# Minibinder mutations against a metal-sensitive transcriptional repressor

The target is a metal-sensitive transcriptional repressor.

Target sequence: MKQCMNSENLHRRLKKIIGQVQAIDRMIDEDVPCEDVLAQLNAAKSALHKVGQVVLEGHISHCVRDGLEHGDPEETIARFTKAVERFANMI

Starting binder sequence: MSARERWERRARSLASAGPREILLEAPDAFSEILREGGSLDEGLEVFEEAAEVLEAQGHHRLARALRRLVRRARQ

A model of the two together, with the target as the first chain:
């Protein structure tokens, strides 16, 4: 199934998050305060949550719309349910 | 006007809309609420309300599917 989002935007966001995680990895060796490491972990977590929201928005605008227009609406809702459930579990 | 207020206004007229129109508009409203910083639970209320409209129209299987979506997302 074609995934339907501005992949450039998603790649850009993910590239920034990779850099954030790598910076955290380096902080472990630098004997920085634990509260500073936790702050950076929280920032990376928030950025990942935003990526999840963007993915869900793209799923709605493409996969859900296509399924409701051209497919079986109950099957479409079932797949959408899985996507929303997974997003909900990201906290 | 917030996405929640836009949905509430639209929902009042959805009683006369077909089930496909309701099913297309509810996910869009859900997405808009999240984009504006609303909670997941606020967004899920859209699906509960859409399910009530579908139920009143006699579309029991579709209403049940939306209620299942809300239930699983809240677990």
């Amino acid at each position: 199934m074609k995934q339907c989002m501005n992949s450039e935007n998603l790649h850009r966001r993910l590239k920034k998050i990779i850099g954030q995680v790598q910076a955290i990895d380096r902080m472990i060796d630098e004997d920085v305060p634990c509260e500073d490491v936790l702050a950076q972990l929280n920032a990376a977590k928030s950025a990942l949550h935003k990526v999840g929201q963007v993915v869900l928005e793209g799923h709605i605008s493409h996969c859900v719309r296509d399924g409701l227009e051209h497919g079986d609406p109950e099957e479409t809702i079932a797949r959408f349910t899985k996507a929303v459930e997974r997003f909900a579990n990201m906290i | 006007m917030s996405a929640r207020e836009r949905w509430e206004r639209r929902a009042r007229s959805l009683a006369s809309a077909g089930p496909r129109e309701i099913l297309l508009e509810a996910p869009d409203a859900f997405s808009e609420i999240l984009r504006e910083g609303g909670s997941l639970d606020e967004g899920l209320e859209v699906f509960e309300e859409a399910a009530e409209v579908l139920e009143a129209q006699g579309h029991h299987r579709l209403a049940r599917a939306l209620r299942r979506l809300v239930r699983r997302a809240r677990q």

All structures and binding outcomes described here are computed predictions, not measurements.

## 1. L44R and L62F

For binding to the target, L44R with L62F is predicted to be highly detrimental. In the starting binder, L44 on helix 3 grazes target V84, and L62 on helix 4 rests against target P73. The mutant has no reliable placement on the target. A charge near nonpolar surface or an oversized ring could be responsible. The starting design remains the reference, the best so far and the base for the next mutant.

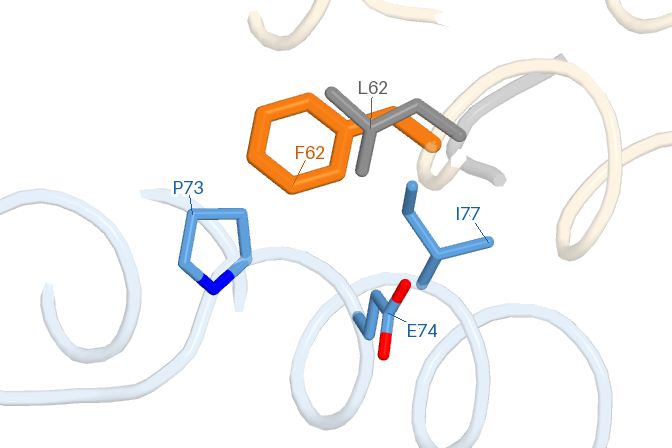
L62F near target P73, E74 and I77, with the old side chain gray, the new one orange and target residues blue. Each close-up shows one of several predicted models, with close polar atoms joined by dashes; the text counts only contacts that most of the models share.

## 2. L24I and L34E

The L24I/L34E mutant is dropped, as it is predicted to bind far worse. On binder helix 2, L24 lies against target R65 and L68, while L34 touches target Q53 and forms a backbone hydrogen bond with it. No convincing complex emerges. Glutamate may be unwelcome near target E57, though its effect cannot be separated from that of L24I.

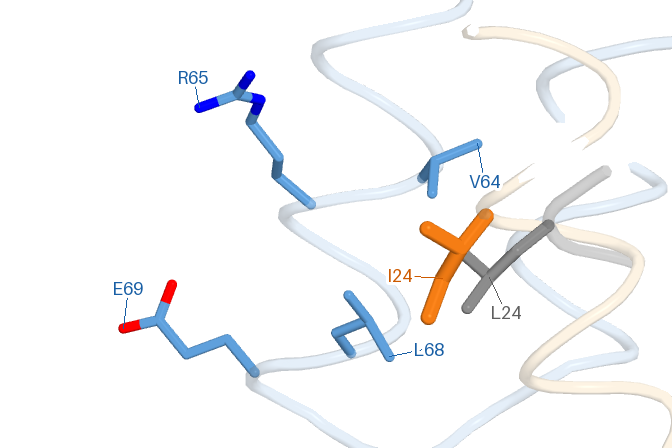
L24I beside target V64, R65, L68 and E69.

## 3. L24I and L44D

The predicted verdict on L24I with L44D is a severely impaired binder. In the reference, L24 meets target R65 and L68, and L44 just reaches target V84; the mutant's contacts are uncertain. Aspartate is charged and a poor helix former, so it could unsettle helix 3. L24I again comes paired with a new charge and cannot be judged alone.

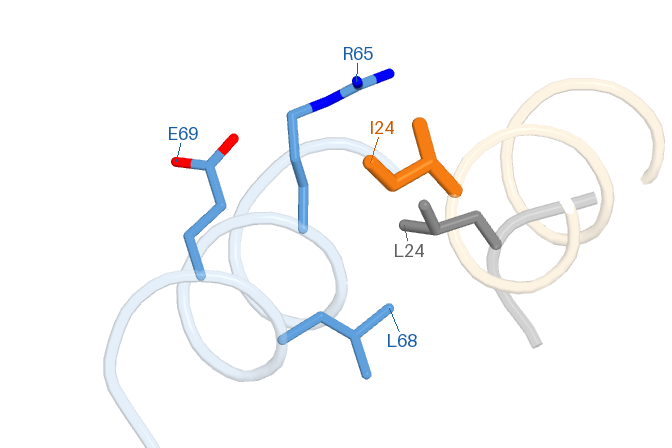
L24I with target R65, L68 and E69.

## 4. L69Y

Introducing L69Y is expected to lower binding sharply. Binder L69, on helix 4, fits against target F80 and T81, whereas the tyrosine mutant cannot be placed with confidence. The space probably suits a compact aliphatic side chain better than a rigid ring tipped with a hydroxyl. L69 stays.

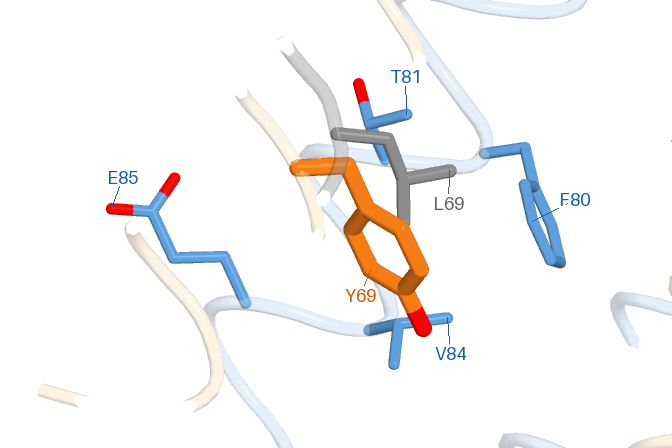
L69Y among target F80, T81, V84 and E85.

## 5. L66K

According to the prediction, L66K likely diminishes binding by a wide margin. L66 on binder helix 4 makes a hydrophobic contact with target I77, and with lysine there is no dependable binding mode. Burying a charge against isoleucine would cost it its water without supplying a partner, a plausible reason for the loss. The reference is unchanged.

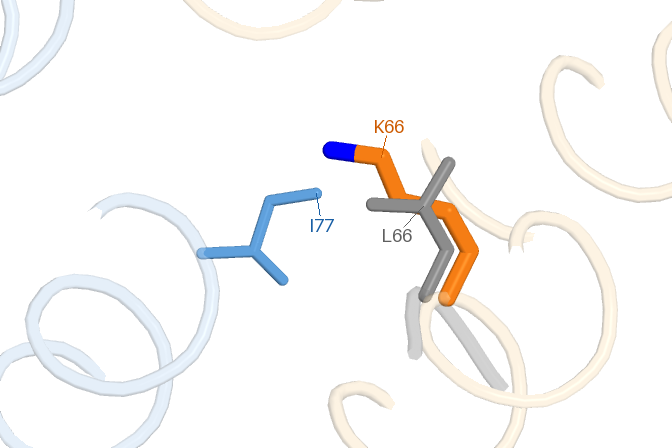
L66K next to target I77.

## 6. L24M and F47M

The modelled interface after L24M and F47M is plausibly more stable. Binder M24 keeps leucine's contacts with target R65 and L68 and extends to E69. On helix 3, M47 meets target F80 as the phenylalanine did. Elsewhere, binder F30 gains target V84, while binder L62 loses target P73.

Flexible methionines may let the nonpolar surfaces settle together, but neither mutation can be credited separately. Both enter the new reference.

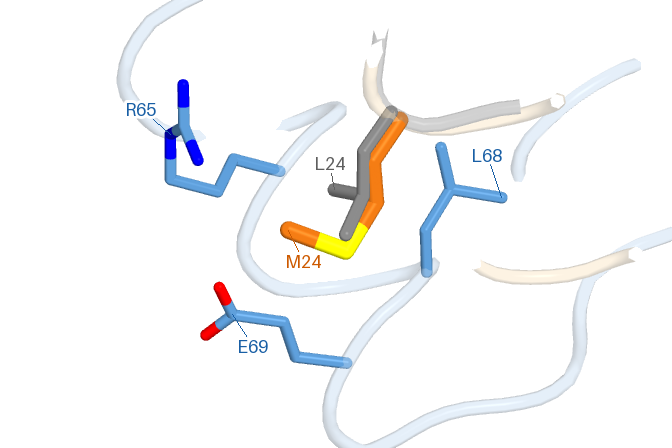
L24M alongside target R65, L68 and E69.

## 7. L23M and L40P

For predicted binding, L23M with L40P is strongly detrimental. Binder L23 on helix 2 bridges target L68 and I77, and binder L40 on helix 3 covers target A88. The mutant gives no trustworthy complex. Proline restricts the backbone and may distort the start of helix 3, while methionine may fit leucine's space less snugly. Neither is kept.

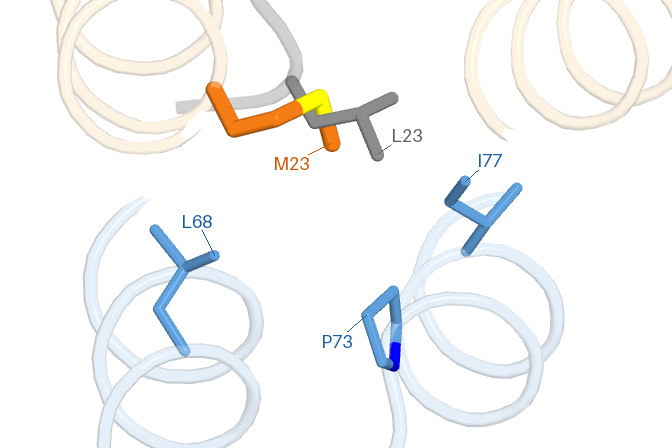
L23M near target L68, P73 and I77.

## 8. I22V

The I22V mutant shows no real gain or loss in predicted binding. Neither isoleucine nor valine at this helix 2 position makes lasting contact with the target, which probably explains why trimming one carbon matters little. The reference retains I22.

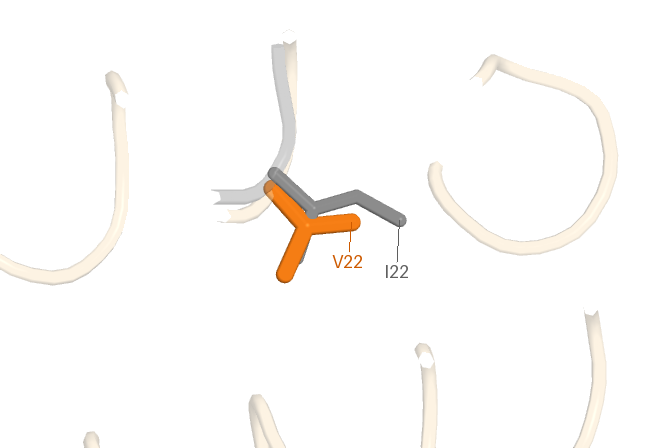
I22V, with no target residue close enough to draw.

## 9. L34S and R61N

For L34S with R61N, the computed verdict is a greatly impaired binder. In the reference, L34 lies against target Q53, and R61 on helix 4 forms a salt bridge with target E74. The mutant's position on the target is unresolved. Serine could in principle keep the backbone hydrogen bond to Q53 but offers little nonpolar surface, and asparagine lacks arginine's charge and reach. Either could matter, and both are discarded.

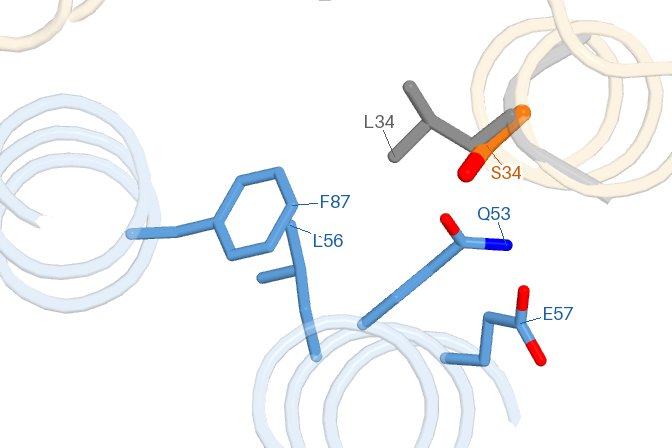
L34S, overlaid on the reference pose, with target Q53, L56, E57 and F87.

## 10. F30V

Introducing F30V is predicted to lower binding drastically. From binder helix 2, F30 spans target L56, I60, F80 and V84, tying together hydrophobic residues far apart in sequence. Valine is probably too short to fill that space, and the mutant finds no well-defined fit. F30 stays.

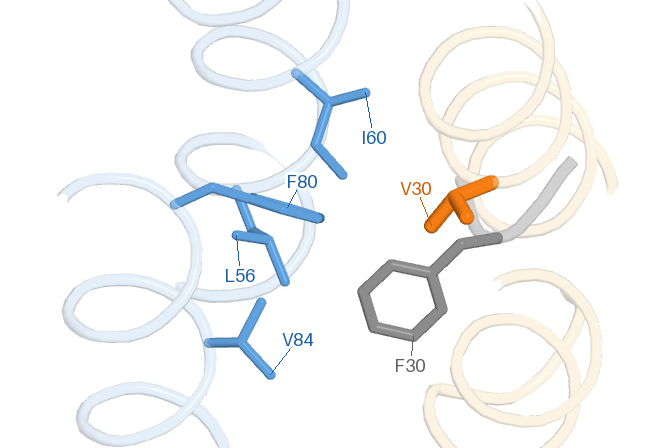
F30V amid target L56, I60, F80 and V84.

## 11. M24I and S31K

As modelled, M24I with S31K likely enhances binding. On binder helix 2, S31 touches only target I60; K31 keeps that contact, lies along target E57 and hydrogen-bonds to target S61. Binder I24 retains target L68 but gives up R65 and E69. Binder R35 also comes to rest against target E57, while binder F30 loses target L56.

Lysine's long stem and charged tip seem suited to this border between nonpolar and polar surface, although the pair does not isolate its contribution. This mutant becomes the reference. Its tolerance of I24 suggests that L34E and L44D were the larger liabilities earlier.

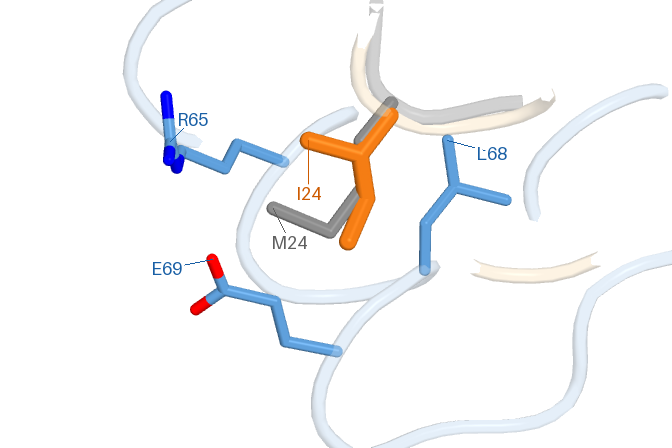
M24I beside target R65, L68 and E69.

## 12. L23E and L40K

After L23E and L40K, the predicted interface is plausibly far less stable. Binder L23 sits against target L68 and I77, and binder L40 against target F87 and A88. Both mutations put charge where leucine meets nonpolar surface, which may explain why no credible complex results. The reference keeps both leucines.

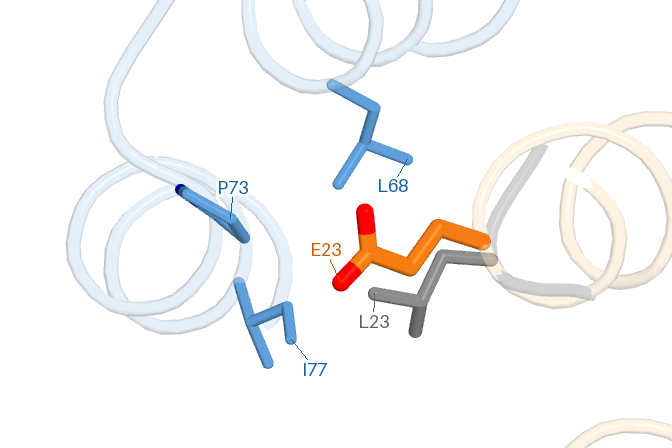
L23E, superimposed on the reference pose, with target L68, P73 and I77.

## 13. L34I and M47A

For binding to the target, L34I with M47A is computed to be very detrimental. In the reference, L34 engages target Q53 and M47 only brushes target F80; the mutant cannot be positioned reliably. Isoleucine branches close to the backbone and may disturb the hydrogen bond to Q53, while alanine may leave a cavity within the binder. Neither is carried forward.

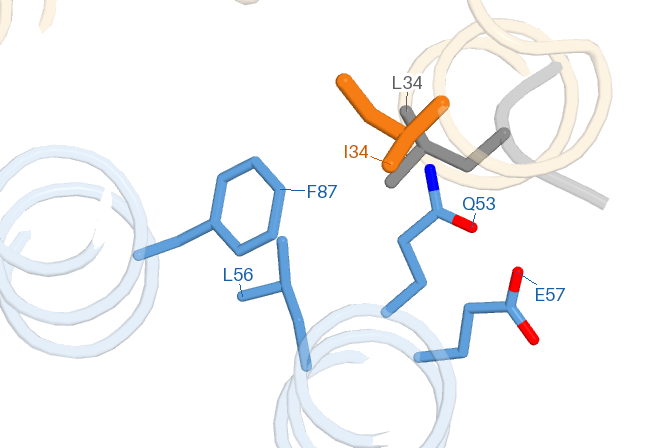
L34I near target Q53, L56, E57 and F87.

## 14. P27V

The P27V mutant is a keeper, predicted to bind the target better. Binder P27, within helix 2, contacts target V64 and F80. Valine holds these and adds target I60 and L68. Binder F30 also gains contact with target I60, and binder R20 and L62 with target P73.

Valine appears to fill this hydrophobic patch more completely, and restoring the backbone NH that proline lacks may also regularize the helix. This mutant is the new reference.

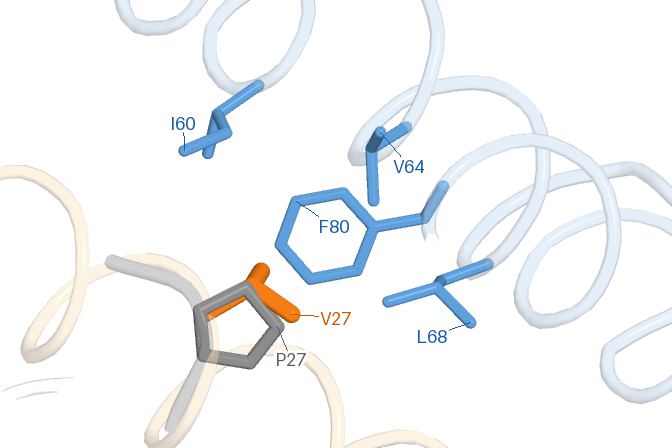
P27V among target I60, V64, L68 and F80.

## 15. L44I

The predicted verdict on L44I is a roughly equivalent binder. The faint contact between binder L44 and target V84 disappears with isoleucine. Binder L69 picks up V84, while binder R72 loses its salt bridge to target E85. These shifts may offset one another, and position 44 seems to accept a similar hydrophobic residue. The reference keeps L44.

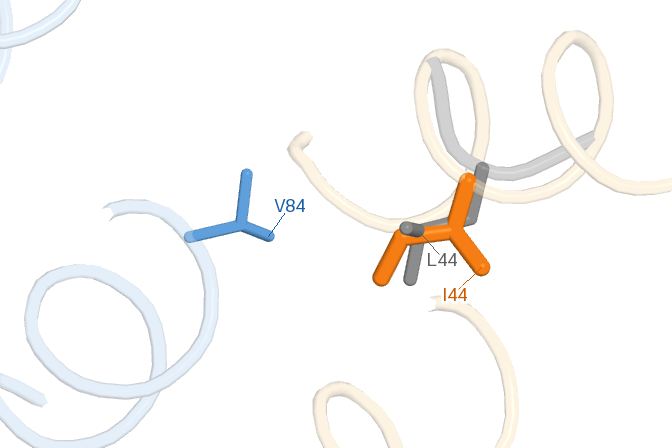
L44I with target V84.

## 16. A65F

Introducing A65F is expected to reduce binding steeply. Binder A65 on helix 4 sets its methyl group against target I77, and the phenylalanine mutant has no clear docking arrangement. The helices probably approach too closely here to admit a ring. A65 stays.

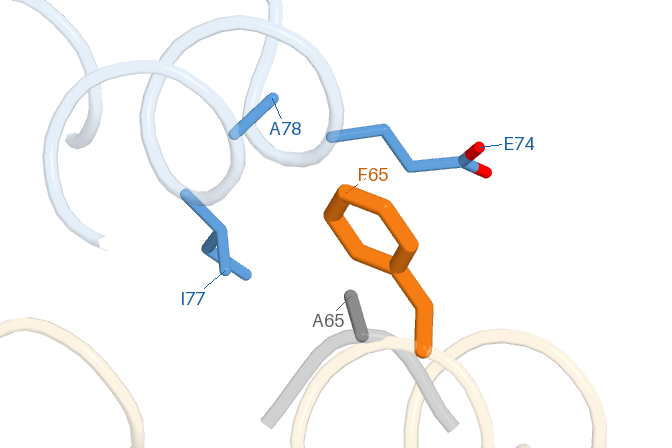
A65F, laid onto the reference pose, with target E74, I77 and A78.

## 17. A65M and L69N

Going by the prediction, A65M with L69N likely diminishes binding greatly. Binder M65 reaches beyond target I77 to E74 and A78, but binder N69 keeps only target T81 and loses F80. Binder M47 gains contact with F80, yet binder L62 parts from target P73, and binder R72 loses both target T81 and the E85 salt bridge.

Methionine may wedge helix 4 away, and polar asparagine is probably a poor partner for F80. Their separate effects are unknown, and the reference stands.

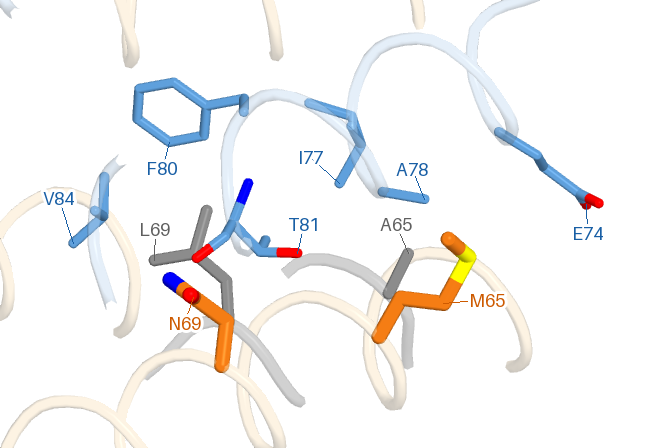
A65M and L69N with target E74, I77, A78, F80, T81 and V84.

## The best design and what the target favors

The best design is mutant 14, which carries L24I, P27V, S31K and F47M. It is predicted to bind far better than the starting binder, with a confidently modelled interface.

Final binder sequence: MSARERWERRARSLASAGPREILIEAVDAFKEILREGGSLDEGLEVMEEAAEVLEAQGHHRLARALRRLVRRARQ

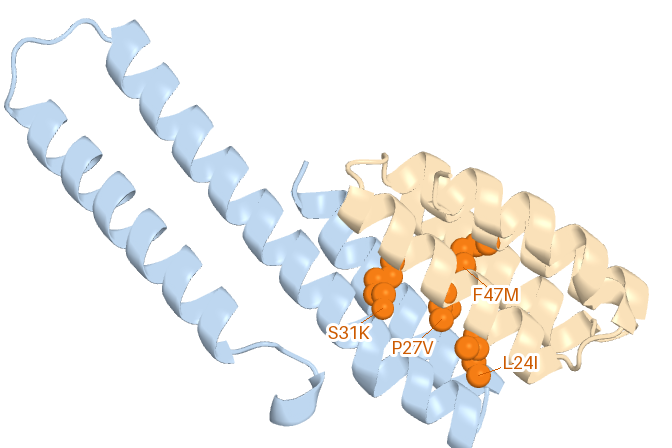
The final complex, with the target pale blue, the binder pale orange and side chains that differ from the start as orange spheres.

The predictions favor a closely fitted hydrophobic face over target I60, V64, L68, I77, F80 and V84. The clearest evidence comes from single mutations in the binder: valine over proline at 27, a large aromatic at 30, a small alanine at 65, and leucines at 66 and 69. Binder L23, L34 and L40 also look worth preserving, though they change only in pairs. Binder position 24 accepts leucine, methionine or isoleucine, and 47 accepts phenylalanine or methionine.

Around this core, the best model uses charged side chains. Binder R20 hydrogen-bonds to the backbone of target L68 and G71, and binder K31 to target S61. Binder D28 and R72 form salt bridges with target R65 and E85, respectively, while binder R35 and R61 lie against target E57 and E74.

The predictions argue against replacing interface leucines with charged or polar residues, shrinking F30, or placing aromatic rings at binder positions 65 and 69. Conservative swaps at binder positions 22 and 44, which have little or no target contact, are expected to change little.